# Fitting a nanobody to an Hpt domain

The starting design is a nanobody that sits against a mostly helical surface of an Hpt domain protein from Marinomonas spartinae, using all three CDR loops and part of its framework.

Target sequence: MSEIDQNALSSLITMLDKNMVNEVRLVFEQDCQEKMALLEFAWEQQDLATVAEICHALKSSSGNLALLSLSKDFEMLEKAARKAQTEHFPLPNNLNAIKAHVSRALNDLNVYFEQTH

Starting nanobody: QVQLAESGGGLVQPGGSLRLSCSASGGTDDIIAMGWYRQAPGKQRELVASILIDLGRFTNYADSVKGRFTISRDNVEKRVYLEMNNLKPEDTAVYYCNALSQTGEYWGQGTQVTVSS

The two are predicted to dock like this:
Amino acid sequence: MSEIDQNALSSLITMLDKNMVNEVRLVFEQDCQEKMALLEFAWEQQDLATVAEICHALKSSSGNLALLSLSKDFEMLEKAARKAQTEHFPLPNNLNAIKAHVSRALNDLNVYFEQTH
Amino acid sequence: QVQLAESGGGLVQPGGSLRLSCSASGGTDDIIAMGWYRQAPGKQRELVASILIDLGRFTNYADSVKGRFTISRDNVEKRVYLEMNNLKPEDTAVYYCNALSQTGEYWGQGTQVTVSS
């Protein structure tokens, strides 16, 4: 199953052209790798504010590339971190699910922009 | 859900300038990109300029308006502008604001720009 919303990405390419969207993709991929490492560290430290901030940023950048499912997952994780901070309980769920989601999304982006469609 | 309102159209002499404004309301946090399209009588609607909302350095222009038109965004409000300089009779059209959101594409009602002696 594709992690990319094909209709949204096609519309974005129509507005900005494919070369420009590919540049946005490359910026996203590098930023995403860096932020995921920071997220893992903040998660280990239970630094809930930093977790929420990183998730907020990744929600936005994922959405810019029509990774709408991934963007929603980061939104949900941001909300969970802020709720856990406010209500003084540990973060729920495992980080492994969102790491797997990121890996699938990055792979799908690479395939999309390495192919002609 | 997203509502768009254009303003700033009018009648101007060749070589003149106009500034169009578009404000968005409703589910604006999900807006990915905004832009301007135009449609002259009997012609298909065409992209004029577009901008990625979160990464505003990413802009696109129709070849016919490059160097004369500038798209920009308001960092505080979900609002975009089109500065139109050195206007020509062939720029005469209805100009439509457009937003690409995670929930779909949205269109304004249009504002008339007329370039005539």

Numbering runs sequentially along each chain, not by an antibody scheme. The binder's Ala33, Leu47, Ser50 and Leu100 gather around target Met15, whose backbone forms hydrogen bonds with binder Ser50 and Asn60. In CDR2, Leu52 and Phe58 together cover target Leu16, Met20 and Val24. Ile32 in CDR1 rests on target Leu12 and Asn64, and Gln102 in CDR3 meets target Leu68.

All structures and binding changes here come from a computational model that assesses predicted interfaces, not from measurements. Each trial mutates the reference, meaning the best nanobody so far.

## The surroundings of target Met15 and Leu16

Problem 1. How does S50Y+L100I, in CDR2 and CDR3, affect the starting design?

Solution. The variant is predicted to bind much more weakly and is dropped. It cannot be placed reliably, so its contacts are unknown. Both original residues lay against target Met15, where a tyrosine ring may not fit.

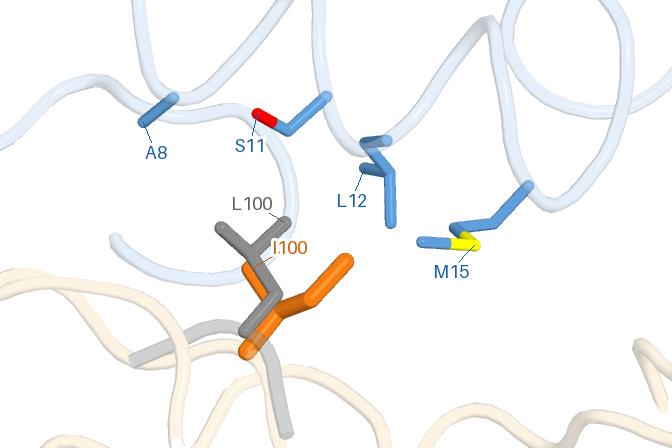
L100I beside target Ser11, Leu12 and Met15, with the old side chain gray, the new one orange and target residues blue. The close-ups each come from a single predicted structure, whose polar contacts are dashed; the discussion ignores those that don't recur across predictions.

Problem 2. What if S50Y+L55H+N98W puts three aromatic side chains into those loops?

Solution. Predicted binding is again far weaker, and the reference stands. No dependable complex emerges. Binder Ser50 and Asn98 both bordered target Met15, so crowding is plausible, though the histidine could also contribute.

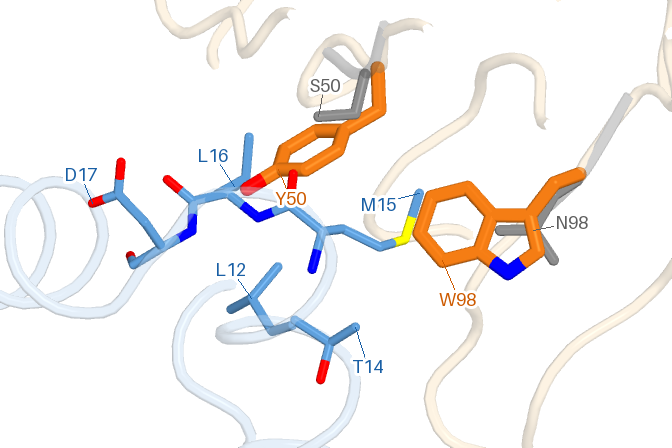
S50Y+N98W, overlaid on the earlier design's pose, near target Thr14, Met15 and Leu16.

Problem 3. What does I32V+G35A do in CDR1?

Solution. Predicted binding is essentially unchanged, and neither mutation is kept. Val32 meets target Leu12 and Asn64 as isoleucine did. The new methyl of Ala35 reaches target Met15 while binder Ala33 lets go of it, perhaps an even trade.

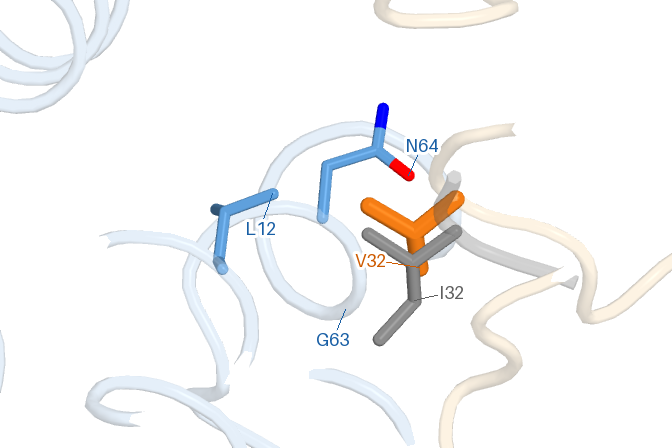
I32V with target Leu12, Gly63 and Asn64.

Problem 4. How does CDR2 respond to L52I+F58G?

Solution. This design is predicted to bind more weakly and is discarded. Ile52 keeps target Leu16 but swaps Val24 for Met20. Gly58 only grazes target Met20, where phenylalanine covered both Met20 and Val24. Binder Leu55 gains some packing, but Asp54 loses its hydrogen bond to target Ser60. Reduced hydrophobic cover is a likely cost.

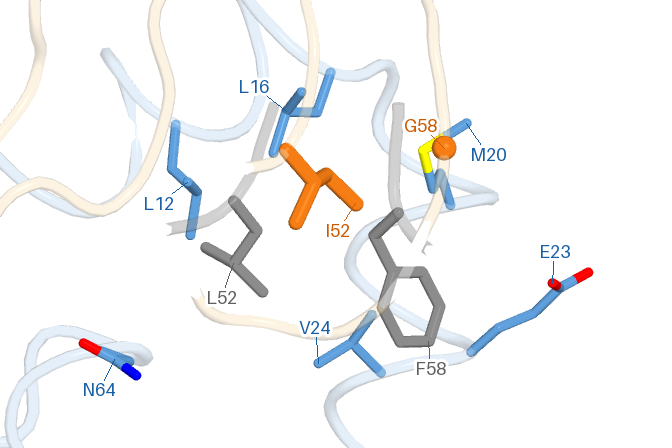
L52I+F58G with target Leu16, Met20 and Val24.

Problem 5. What follows from S50G+T59R, also in CDR2?

Solution. The pair is predicted to bind more tightly and becomes the reference. Gly50 gives up serine's hydrogen bond and packing with target Met15, while Arg59, like threonine, only skims target Met20. These contacts do not explain the gain. Possibly removing the serine side chain lets the target settle more comfortably.

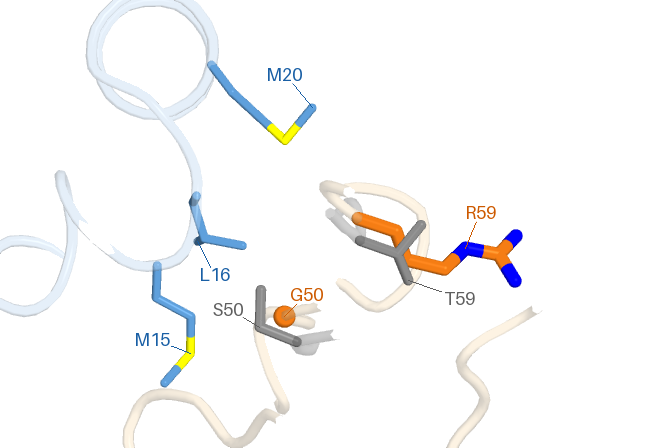
S50G+T59R near target Met15, Leu16 and Met20.

Problem 6. With Gly50 and Arg59 in place, what does I32S+G50R+N98G, one mutation per CDR, bring?

Solution. Much weaker binding is predicted, so the reference stays. The model finds no trustworthy arrangement. Arginine may be too large beside target Met15 and Leu16, and serine offers less surface than Ile32 laid against target Asn64.

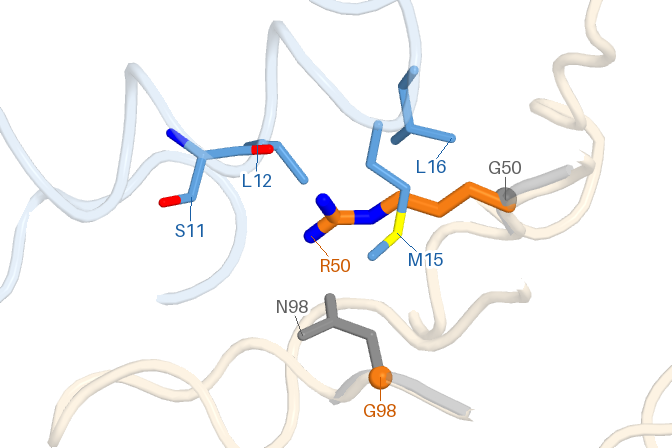
G50R+N98G, superimposed on the earlier pose, with target Leu12, Met15 and Leu16.

## CDR2 and CDR3, from rim to center

Problem 7. What happens when R57D+E105R reverses a charge in each of these loops?

Solution. The nanobody is predicted to bind more weakly, and both mutations are left behind. Arg57 brushed target Val27, whereas Asp57 has no consistent partner. Position 105 stays loosely near target Ser11 and now also Thr14. Such faint contacts explain little, though longer-range electrostatics may matter.

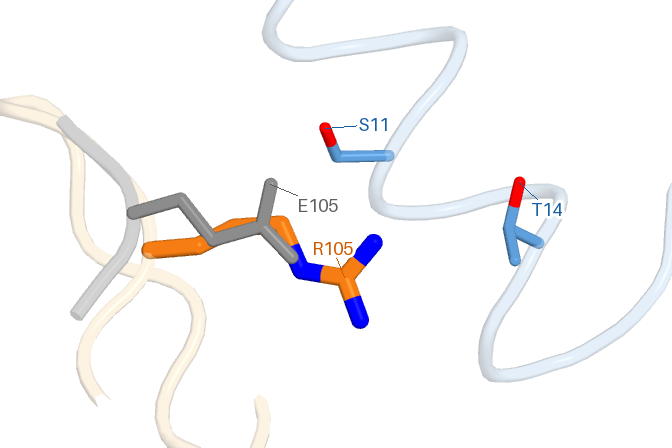
E105R beside target Ser11 and Thr14.

Problem 8. How does I51P+F58L fare in CDR2?

Solution. It is predicted to bind far more weakly and is rejected. Its placement is uncertain. Ile51 hardly reached the target, but proline removes a backbone hydrogen-bond donor and could distort the strand. Leucine may also fail to replace the Phe58 ring across target Met20, Glu23 and Val24.

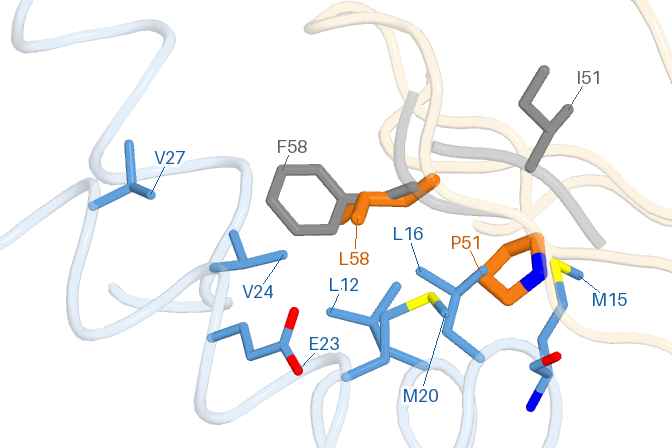
I51P+F58L, laid over the earlier pose, with target Leu16, Met20, Glu23 and Val24.

Problem 9. What is the effect of R57Y+L100R, in CDR2 and CDR3?

Solution. Modelled binding weakens sharply, leaving the reference in place. Tyr57 loses arginine's light touch on target Val27. Arg100 retains target Ser11 but loses Leu12, although binder Ile32 picks that residue up. A charged group probably suits this largely nonpolar spot less well than leucine.

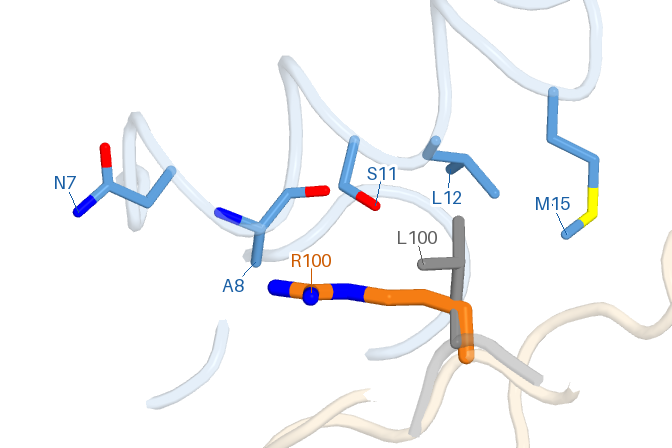
L100R among target Ala8, Ser11, Leu12 and Met15.

Problem 10. What if G35S+G50D gives side chains to glycines in CDR1 and CDR2?

Solution. The result is predicted to bind much more weakly and is set aside. Ser35 remains at the fringe of target Met15, while Asp50 presses on Met15 and Leu16, which glycine scarcely reached. Burying a carboxylate against hydrophobic residues probably costs more than the added contact returns.

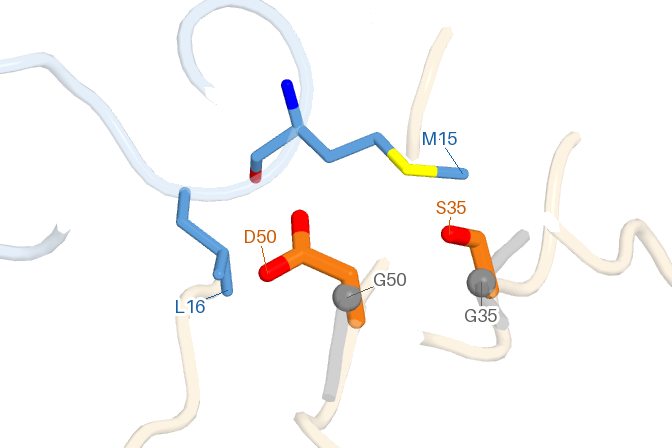
G35S+G50D next to target Met15 and Leu16.

Problem 11. How do the nonpolar CDR2 mutations G50A+F58L compare with the reference?

Solution. Predicted binding is far weaker, so neither is retained. Ala50 and binder Ala33 now lean on target Met15. Leu58 holds target Val24 but loses Met20 and Glu23. Either crowding at position 50 or the missing ring could be responsible.

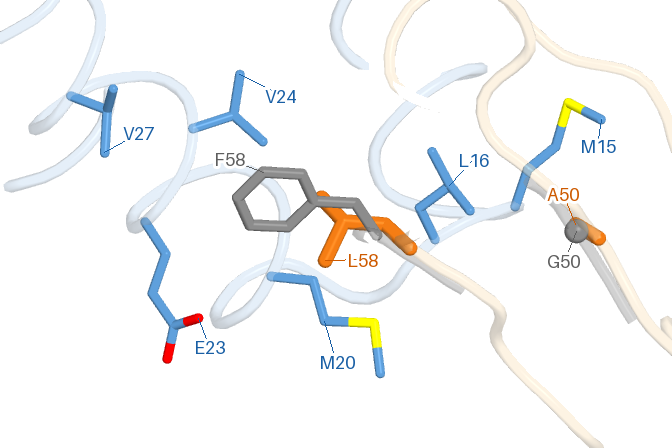
G50A+F58L with target Met15, Met20, Glu23 and Val24.

Problem 12. What comes of G50L+L52F in the same loop?

Solution. This variant is expected to bind much more weakly and goes no further. Without a reliable structure, we cannot tell whether Phe52 keeps leucine's hold on target Leu16 and Val24. Leu50 is a suspect, since every trial enlarging that position has fared poorly.

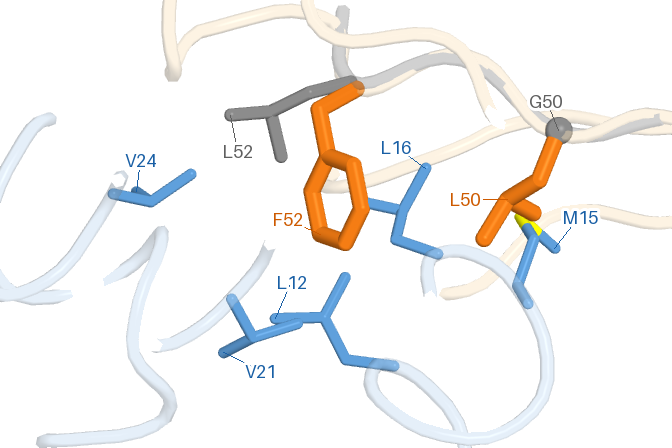
G50L+L52F, mapped onto the earlier pose, near target Met15, Leu16 and Val24.

## CDR1 and CDR3

Problem 13. Where does I32V+L100F, with a mutation in each loop, lead?

Solution. It leads to much weaker predicted binding, and the reference holds. Val32 preserves the contact with target Asn64, while Phe100 keeps target Ser11 but trades Leu12 for Ala8. A new salt bridge from binder Asp30 to target Lys59 does not compensate. Since I32V was tolerated in trial 3, Phe100 is the likelier cause.

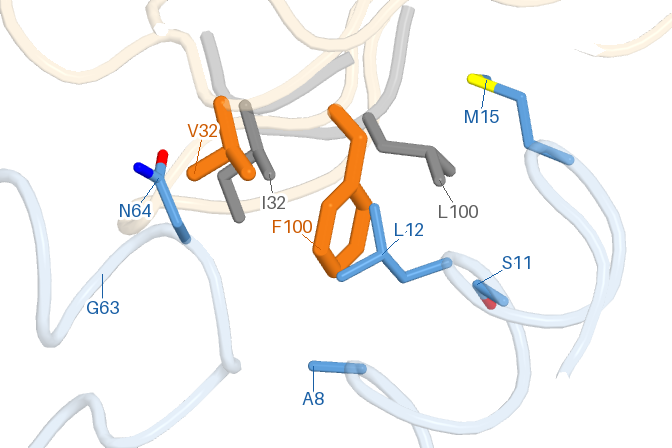
I32V+L100F with target Ala8, Ser11, Leu12 and Asn64.

Problem 14. What about G35R+Q102M in the same two loops?

Solution. The variant is predicted to bind about as tightly as the reference and is not adopted. Unlike glycine, Arg35 hydrogen-bonds to target Ser11 and lies along Met15. Position 102 shifts from target Leu68 to Ser71. Gains elsewhere come with losses, including binder Asn60's hydrogen bond to target Met15, so the changes may cancel.

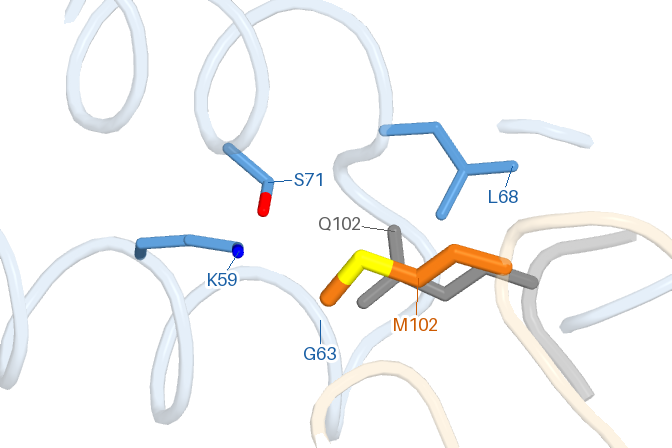
Q102M near target Lys59, Leu68 and Ser71.

Problem 15. How does I32F+Q102L, again in CDR1 and CDR3, turn out?

Solution. It is predicted to bind more tightly and is the new reference. Where Ile32 rested only on target Asn64, Phe32 spans Leu12, Gly63, Asn64 and Ala66. Leu102 keeps target Leu68 and adds Ser71. Binder Asp30 pairs with target Lys59 but also nears the like-charged Glu75. Broader nonpolar packing probably helps, though the two mutations cannot be credited separately.

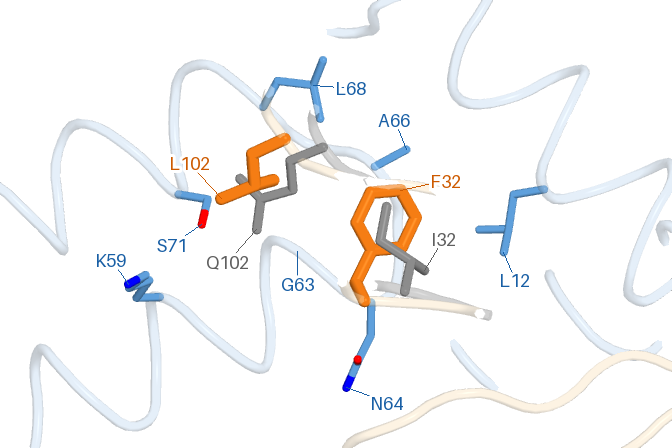
I32F+Q102L with target Leu12, Asn64, Ala66, Leu68 and Ser71.

## CDR2 and the patch around target Met20

Problem 16. With Phe32 and Leu102 carried forward, what does I51L+L52W+D54H do in CDR2?

Solution. Tighter binding is predicted, and all three mutations enter the reference. Trp52 retains leucine's contacts with target Leu16 and Val24, adds Leu12, Met20, Val21 and Asn64, and hydrogen-bonds to the Asn64 backbone. Leu51 stays peripheral, and His54 forfeits aspartate's hydrogen bond to target Ser60. The indole, a broad ring with a hydrogen-bond donor, is the most plausible contributor, but it is not tested alone.

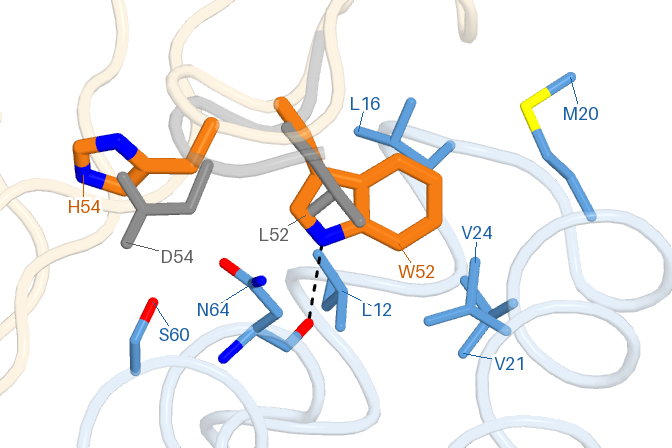
L52W+D54H among target Leu16, Met20, Val24, Ser60 and Asn64.

Problem 17. What results from G35N+L51F+F58L, across CDR1 and CDR2?

Solution. The design is predicted to bind far more weakly and is dropped. Its position on the target is unresolved. Removing the Phe58 ring from target Met20, Glu23 and Val24 may again be costly, but Asn35 or Phe51 could share the blame.

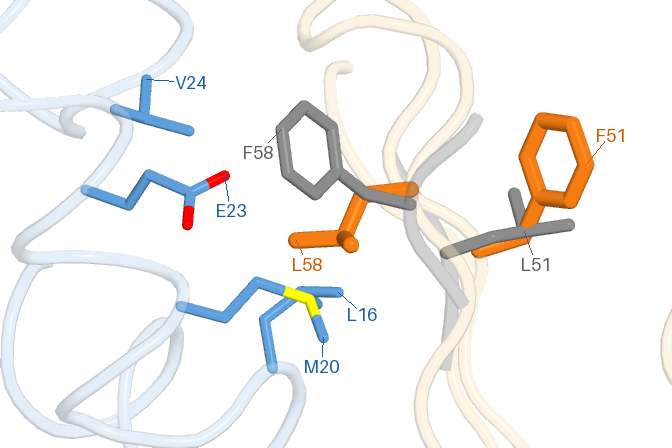
L51F+F58L, overlaid on the earlier pose, with target Leu16, Met20, Glu23 and Val24.

## The whole interface

The best design comes from trial 16 and carries I32F+S50G+I51L+L52W+D54H+T59R+Q102L. It is predicted to bind much more tightly than the start, and its interface is modelled with confidence.

Final nanobody: QVQLAESGGGLVQPGGSLRLSCSASGGTDDIFAMGWYRQAPGKQRELVAGLWIHLGRFRNYADSVKGRFTISRDNVEKRVYLEMNNLKPEDTAVYYCNALSLTGEYWGQGTQVTVSS

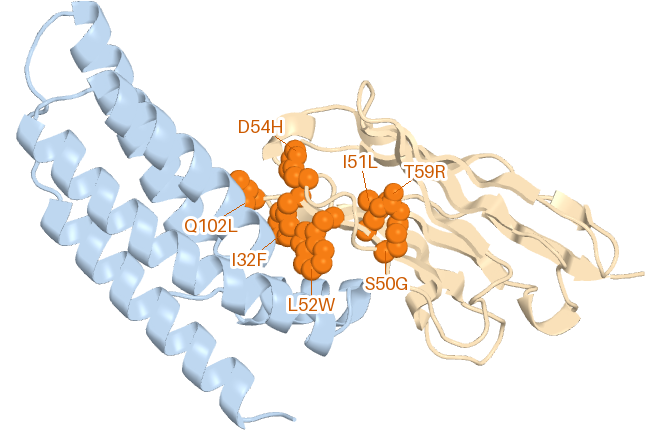
The final complex, with the target pale blue, the binder pale orange and side chains that differ from the start as orange spheres.

The predictions favor a binder with three aromatic anchors. Phe32 covers target Leu12 and the region from Gly63 to Leu68. Trp52 lies among the target's Leu12, Leu16, Met20, Val21 and Val24 and bonds to the backbone of its Asn64. Phe58 covers target Met20, Glu23 and Val24.

Around target Met15, they favor glycine at binder position 50, aliphatic packing from Leu47 and Leu100, and a hydrogen bond from Asn60. At the rim, binder Leu102 meets target Ser71, binder Arg57 forms a salt bridge with target Glu23, and binder Glu105 hydrogen-bonds to target Ser11.

They argue against bulk or charge at position 50 and against replacing Phe58, Leu100 or, more tentatively, Arg57. Because every trial combines mutations, these are inferences from recurring patterns. Overall, this target appears to want broad rings over its hydrophobic surface and room left for its Met15.